# Fitting a minibinder to the sensor histidine kinase RcsC

How do you cover an oily patch of protein when charged side chains lie all around it? Burying hydrocarbon is favorable, but taking water away from a charge is costly unless something replaces it. This site on the sensor histidine kinase RcsC poses that problem to an 83-residue minibinder.

Target sequence: MKLLAIDDNIDITRLVAEYCKREKIDCKEINDGEKGLFEIQKRHYDLILLDVAMPFYTGFDILRQLKKQGVRHKRIVILTGYNLKIEGIADYMDVGVREILKKPIGFDRFDMVVKSYLTNEKRPIHQEHK

Starting binder: MEDLEDLTEEELPFDAAAAEYVERQKEYQRNGEMFGFSDERLDEIRDVLEEIKEKSKNKTIRLQALWLLNYIKQVREQKEAAQ

Here is the predicted structure of the unmutated complex.
């Protein structure tokens, strides 16, 4: 099982990597949006954790480029500090955006989401109310 | 109270107390209550979690303390950004 974490906040990618080490998940950390895009195009990952609020090259820039290039069927979970509604990502569902995980991220919630995707369970896209 | 009858395990009483403390903070986290805590209270929690991260011999407790520390940092960042 391979997990890609793309977030400019090194503390976040390090938290994910420490989790993956404990769970014996192969993890790649990327702290730059453009390098994150290249990595998504280069290798297959069972789960991609994508921060949208990165400087210079955002997670939305990555999604836009993937869509423009016709990339499909990824498994992408968005990390966000905003109340981002599913309507805000509707254009990228064909790329593979599956769920929005709101920051700050707690261990138990993170663990449940990661295990649900890595055990091949399909989760419906959750729409946050209020 | 962790009344452990084991004799010489200095880390065992600490880890029992640490586990209880971590679980209490996770309850606050799960309920969203930390967004309502004062900076002073968050400082106190941070200091205890840093000690747990440094001293605990249990890798699971250390990982959970690390996640809570980052959670508190993110809570503070989000509250500042909302101003």
């Amino acid at each position: 099982m391979k997990l890609l974490a793309i977030d400019d906040n090194i503390d976040i990618t390090r938290l994910v990597a420490e989790y993956c080490k404990r769970e014996k998940i192969d993890c790649k950390e990327i702290n730059d949006g453009e390098k994150g895009l290249f990595e998504i195009q280069k290798r297959h990952y069972d789960l991609i954790l994508l921060d949208v609020a990165m400087p210079f090259y955002t997670g939305f820039d990555i999604l836009r480029q993937l869509k423009k290039q016709g990339v499909r069927h990824k498994r992408i979970v968005i990390l966000t500090g905003y109340n981002l509604k599913i309507e805000g990502i509707a254009d990228y569902m064909d790329v593979g955006v599956r769920e929005i995980l709101k920051k700050p991220i707690g261990f138990d919630r993170f663990d449940m989401v990661v295990k649900s995707y890595l055990t091949n369970e399909k989760r419906p896209i959750h729409q946050e109310h209020k | 109270m962790e009344d452990l009858e084991d004799l010489t395990e200095e880390e065992l009483p600490f880890d029992a107390a640490a586990a209880e403390y971590v679980e209490r903070q996770k309850e606050y986290q799960r309920n969203g209550e930390m967004f309502g805590f004062s900076d002073e209270r968050l400082d106190e929690i941070r200091d205890v979690l840093e000690e747990i991260k440094e001293k605990s011999k249990n890798k699971t407790i250390r990982l959970q303390a690390l996640w809570l520390l980052n959670y508190i940092k993110q809570v503070r960042e989000q509250k500042e950004a909302a101003q």

All structures and binding outcomes here are computational estimates, and none has been measured. Each mutant is made from the template, meaning the best binder so far. We begin with a design that has no reliably modelled position on the target.

## Helix 3 and the loops

What happens if we put two charges on the binder, F35R in a loop and T60D in helix 3?

Prediction: binding is about the same. The binder still cannot be placed with confidence, so there are no contacts to interpret, and the template stays.

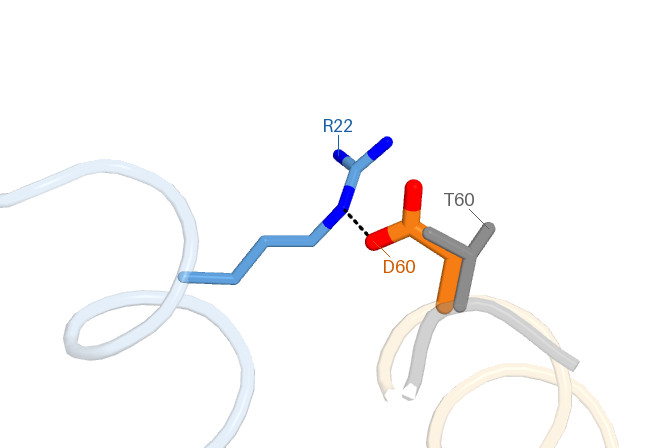
T60D is shown near target R22, with the old side chain gray, the new one orange and the target's residues blue. The close-ups each come from a single predicted structure, whose polar contacts are dashed; the discussion ignores those that don't recur across predictions.

What about the gentler pair E2D, near the N terminus, and T60S?

Prediction: binding hardly changes. Each side chain loses a carbon while keeping its character, and the docking remains uncertain. Neither is kept.

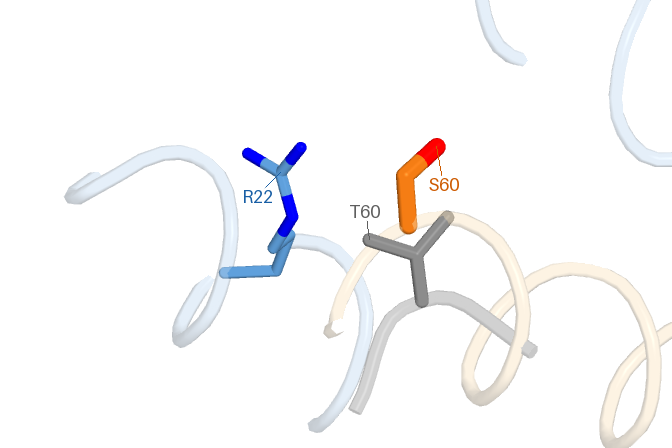
T60S appears beside target R22.

Does Q78E, turning an amide into an acid late in helix 3, make a difference?

Prediction: binding is much as before. Again there is no dependable arrangement to inspect, and we keep the starting design.

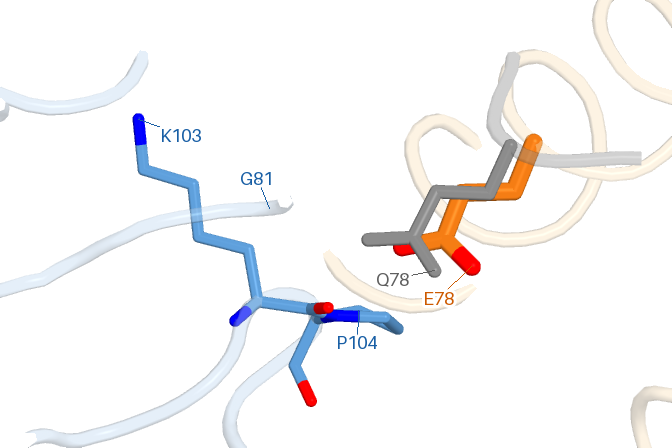
Q78E is drawn with target G81, K103 and P104.

Suppose we change both ends of helix 3, with T60L and E77R?

Prediction: binding is stronger, and this mutant becomes the template. A credible complex emerges, with binder L60 resting against target R22 and F107, while R77 just grazes target N9. Leucine plausibly suits both the aromatic ring and arginine's hydrocarbon stem, although the charge reversal at 77 may also contribute.

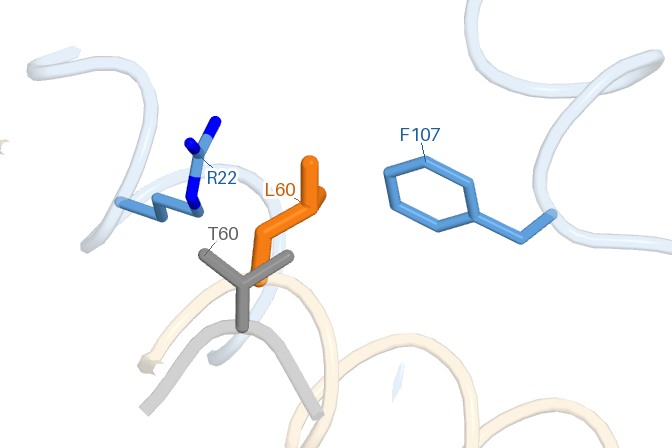
T60L is shown with target R22 and F107.

## Helix 1 and the start of helix 3

How does the binder take Q29Y in helix 1 together with F35L?

Prediction: binding is much weaker, so both are dropped. In the template, Q29 brushes target G106 and F107, and F35 lies against target P104. The mutant has no reliable placement. Aromatic rings pair well with proline, so losing F35 could hurt, but so could the added bulk at 29.

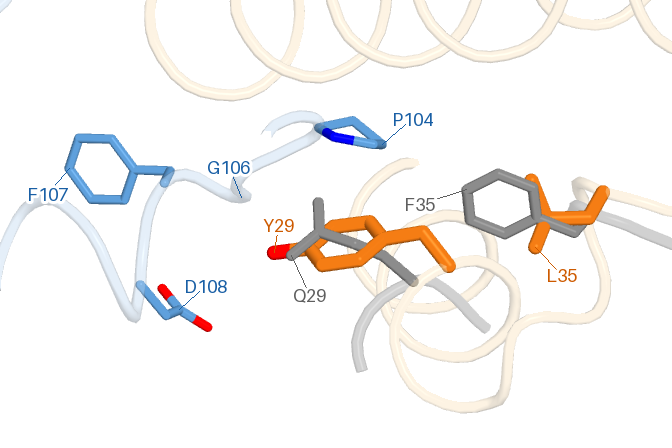
Q29Y and F35L appear with target P104, G106, F107 and D108.

What would you expect from two phenylalanines, R30F and L60F?

Prediction: weaker binding, and the template stands. Binder R30 makes a salt bridge to target D108, which phenylalanine cannot do, and a ring may fit poorly where L60 meets target R22 and F107. The docking becomes uncertain, and either mutation could be responsible.

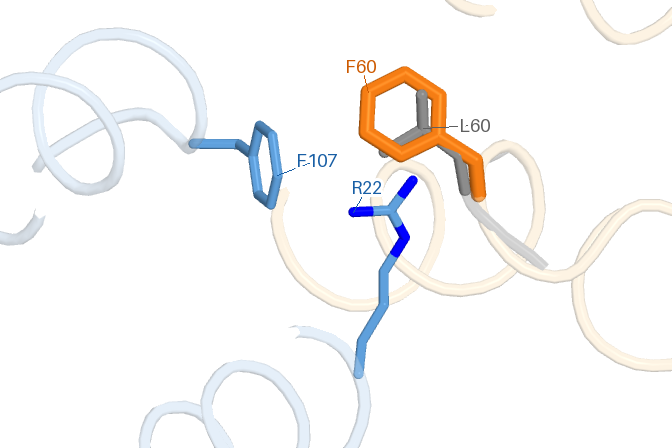
L60F is drawn beside target R22 and F107.

And K26H alone, in helix 1?

Prediction: binding is far weaker, and histidine is rejected. Binder K26 also pairs with target D108, whereas the mutant cannot be confidently placed. Histidine is shorter and mostly neutral, so the cause could be lost charge or an awkwardly fitting ring.

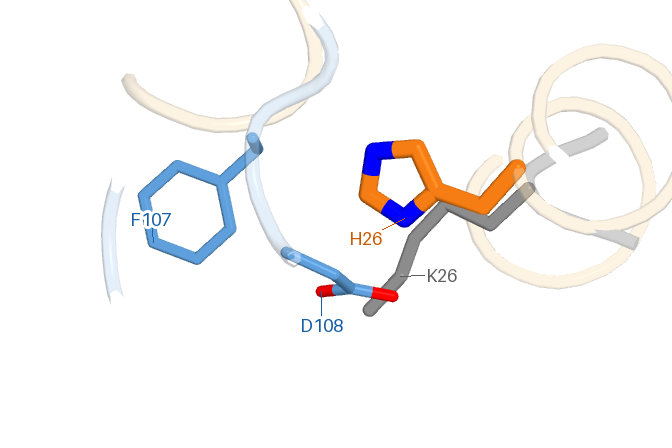
K26H is shown with target F107 and D108.

What if we shrink two side chains, with Y28V and K59S?

Prediction: binding strengthens, and both join the template. Where K59 only skims target R22, S59 forms a hydrogen bond to it. A hydroxyl is probably a better neighbor for arginine than another positive charge. Position 28 makes no lasting target contact in either form, though an indirect effect remains possible.

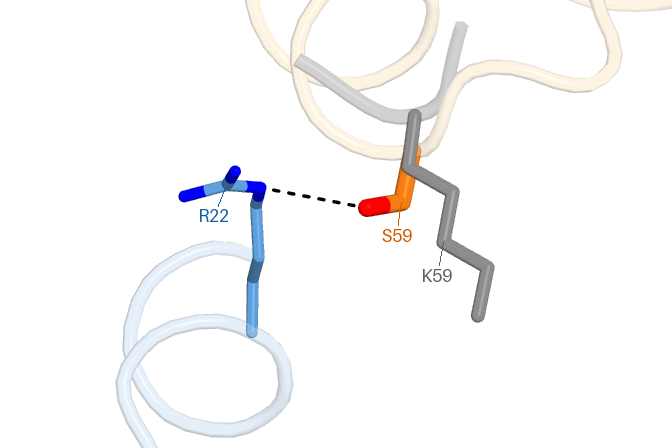
K59S appears next to target R22.

## The later turns of helix 3, with helix 1

What does a positive charge do late in helix 3, through Q74K?

Prediction: it weakens binding, so Q74 stays. Both side chains lean on target P104, but in the mutant binder F35 loses its contact with that proline. Lysine may disturb the packing they share.

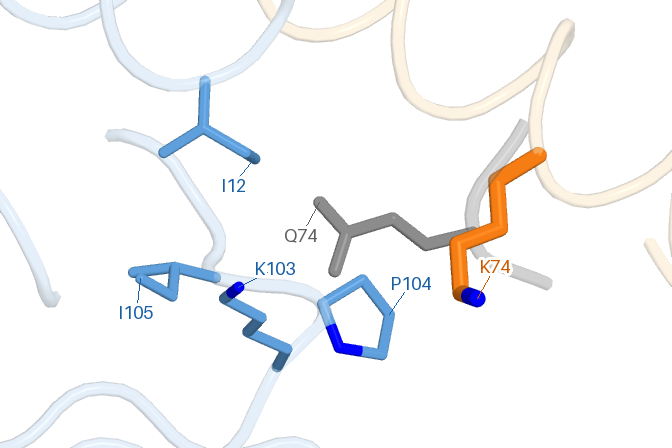
Q74K is drawn with target I12, K103, P104 and I105.

How about enlarging one side chain and trimming another, with Q29W and K73A?

Prediction: much weaker binding, and neither is retained. W29 turns glutamine's light touch into packing against target I105 and G106. However, A73 gives up lysine's salt bridge to target D11, and binder F35 again leaves target P104. The new packing apparently cannot repay those losses.

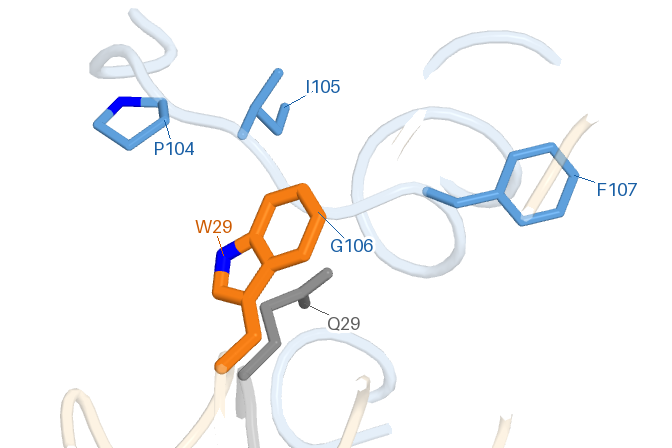
Q29W is shown with target P104, I105, G106 and F107.

Where do L66I and Q78D, both in helix 3, take us?

Prediction: toward weaker binding, leaving the template unchanged. L66 lies against target L15 and E18, while I66 scarcely reaches L15. The shorter D78 also loses glutamine's hydrogen bond to the backbone of target K103. Both positions may need reach, but we cannot separate their effects.

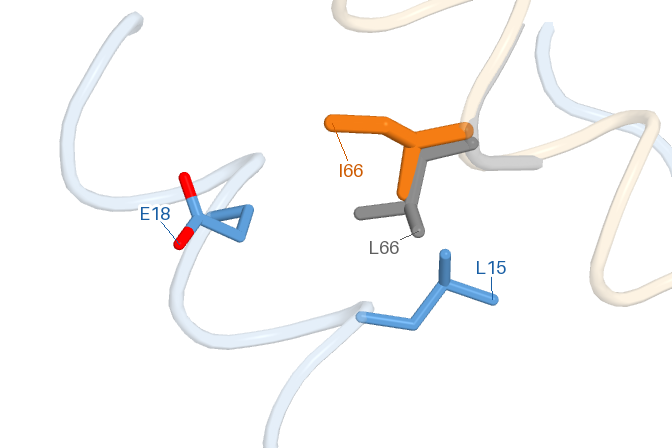
L66I appears with target L15 and E18.

What follows from pairing K26Q in helix 1 with N70V in helix 3?

Prediction: binding is stronger, and both are carried forward. Q26 surrenders the salt bridge to target D108 and merely brushes F107. V70 keeps asparagine's contact with target L15 and adds D11. Elsewhere, binder W67 gains a hydrogen bond to the backbone of target I105, and binder Y71 settles against that residue.

Valine may help seat the helix, though neither mutation is tested alone. Notice that the salt bridge from 26 is dispensable here, so lost charge may not fully explain K26H.

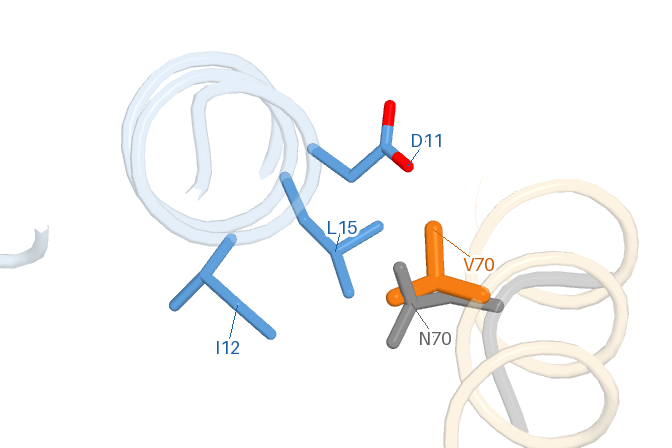
N70V is drawn with target D11, I12 and L15.

## The middle of helix 3

What happens when W67I exchanges one hydrophobic side chain for another?

Prediction: binding is far weaker, and we keep tryptophan. W67 spans target L15, Y19, G106, F107 and F110 and hydrogen-bonds to the I105 backbone. Isoleucine retains only L15, G106 and F107. It has neither the broad ring nor the NH donor, which probably explains the drop.

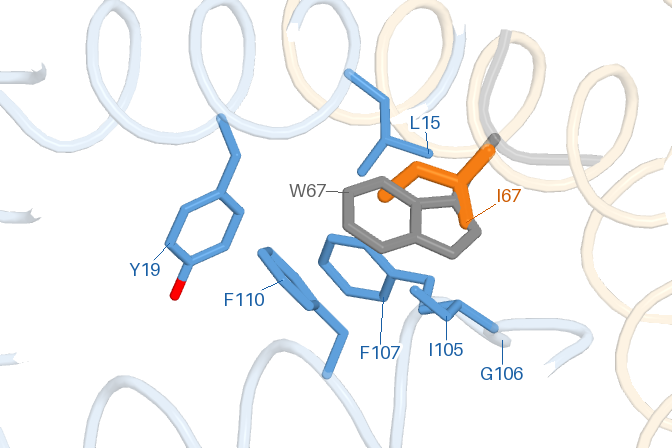
W67I is shown among target L15, Y19, I105, G106, F107 and F110.

And next door, what does L66K do?

Prediction: binding becomes stronger, giving a new template. Lysine lets go of target L15 but still lies along E18, now with a salt bridge. Its hydrocarbon stem and charged tip seem well matched to that glutamate, enough to offset binder W67 losing contact with target Y19.

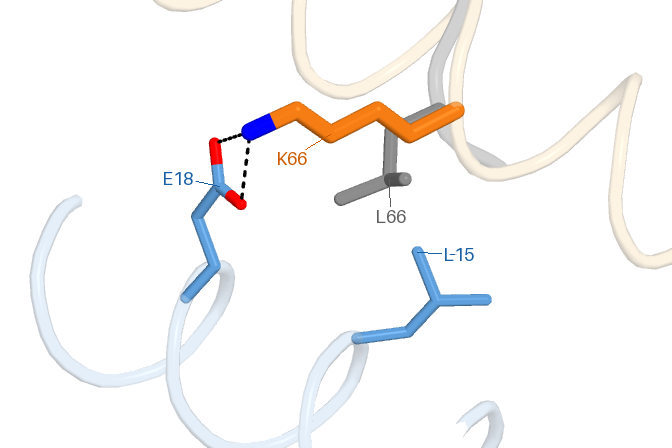
L66K appears beside target L15 and E18.

How do R30H and W67Y fare together?

Prediction: binding is much weaker, and both are discarded. With no trustworthy docking for the mutant, we must reason from the template. Histidine is unlikely to sustain R30's salt bridge to target D108, and tyrosine differs from tryptophan in both ring size and donor position. Either could matter.

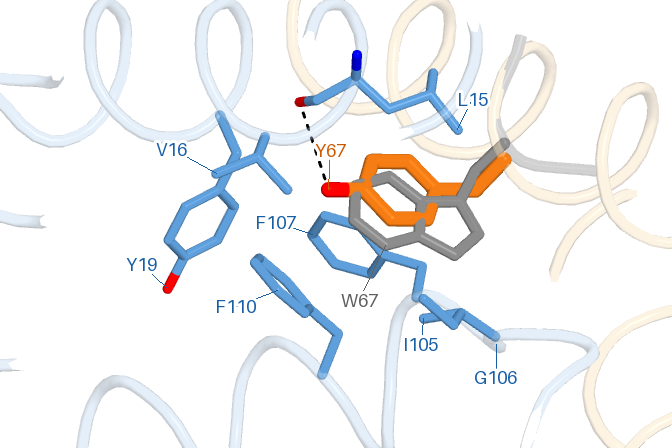
W67Y is drawn with target L15, V16, Y19, I105, G106, F107 and F110.

## The flanks of helix 3 and the N terminus

What do you expect of L60Q with R77K?

Prediction: far weaker binding, so the template holds. Q60 keeps leucine's contacts with target R22 and F107 and even adds a hydrogen bond to R22, while K77 loses only a faint touch on target N9. These contacts do not explain so large a fall. Partly burying a polar amide is one possible cost.

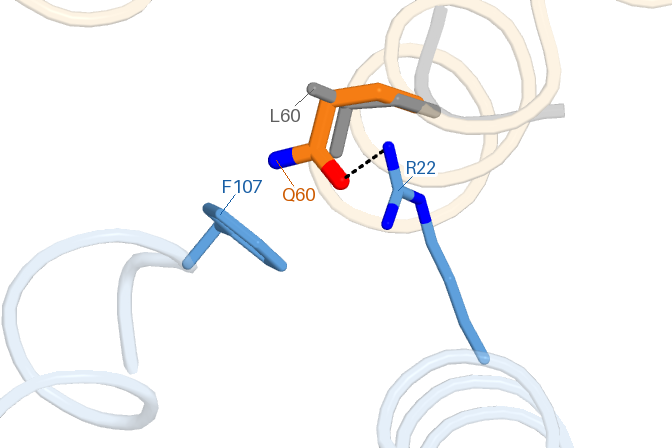
L60Q is shown beside target R22 and F107.

Suppose we add two positive charges, Q26R and L60K?

Prediction: binding weakens greatly, and neither is adopted. R26 turns a glancing contact with target D108 into a salt bridge. But K60 touches only target R22, a like charge, and both it and binder L63 lose target F107. Uncovering that ring may cost more than the bridge returns.

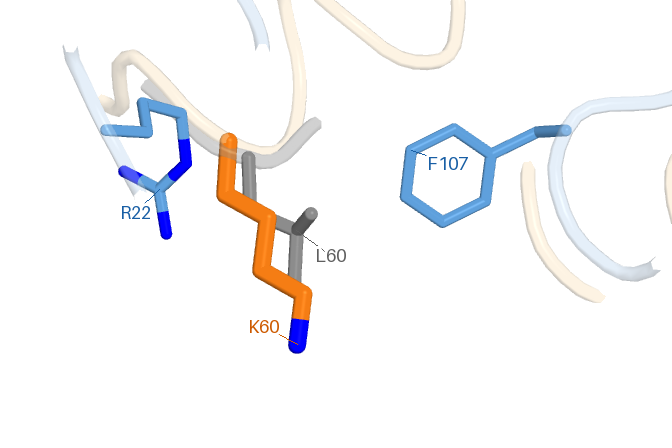
L60K appears with target R22 and F107.

What does E2D do on its own in this template?

Prediction: binding is essentially unchanged. Neither acid makes a persistent contact with the target from this loop, and E2 stays.

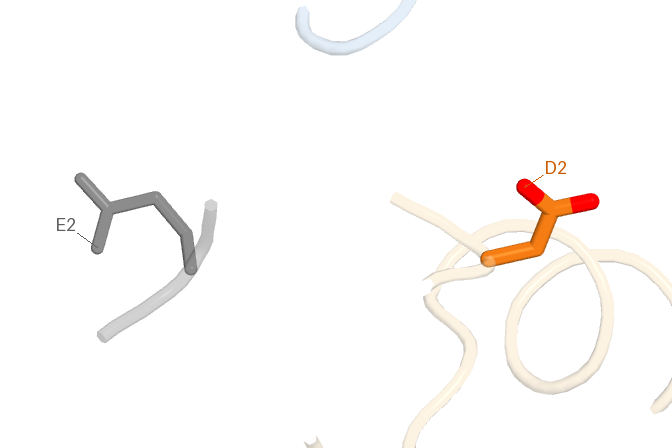
E2D is shown with the old binder laid onto the new pose and no target residue close enough to draw.

What comes of L63I with R77F?

Prediction: binding is weaker, and the mutant is set aside. I63 meets target E18, Y19 and F107 just as leucine does, while F77 loses the slight contact with target N9. Binder W67 also loses its hydrogen bond to target I105, suggesting that one or both mutations shift the helix.

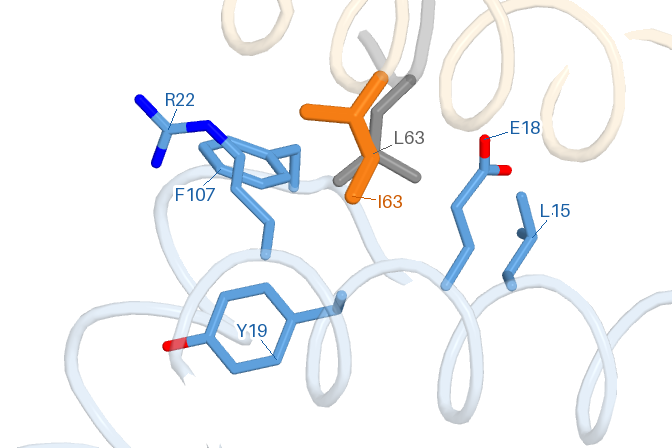
L63I is drawn with target L15, E18, Y19, R22 and F107.

## The whole interface

The best design is the template reached with L66K, which also carries K26Q, Y28V, K59S, T60L, N70V and E77R. Its predicted binding is far stronger than that of the starting binder, and its interface is modelled with confidence.

Final binder: MEDLEDLTEEELPFDAAAAEYVERQQEVQRNGEMFGFSDERLDEIRDVLEEIKEKSKNSLIRLQAKWLLVYIKQVRRQKEAAQ

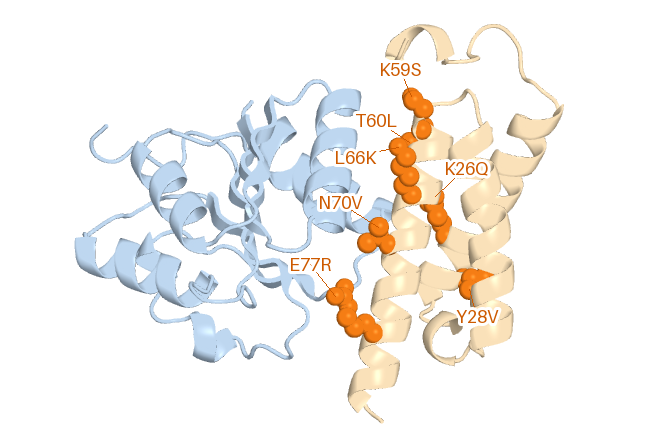
The whole complex shows the target in pale blue and the binder in pale orange, with side chains that differ from the start as orange spheres.

So what does this target want? The predictions favor a helix with a hydrophobic face centered on W67, which covers target L15, G106, F107 and F110 and hydrogen-bonds to the I105 backbone. Binder L60, L63 and Q64 gather around target F107, and compact V70 meets target L15. Aromatic F35 and Y71, with neutral Q74, cover target P104.

Around this core, the predictions favor complementary polar partners: binder R30 for target D108, K66 for target E18, K73 for target D11, a small hydroxyl at 59 for target R22, and Q78 for the backbone of target K103.

The single mutations argue against isoleucine at 67, histidine at 26 and lysine at 74. With less certainty, the paired ones argue against polar, charged or aromatic replacements for L60, bulky rings at 29, and removing the charges at 30 and 73. Be wary of any new contact that comes at the expense of existing packing on target P104 or F107.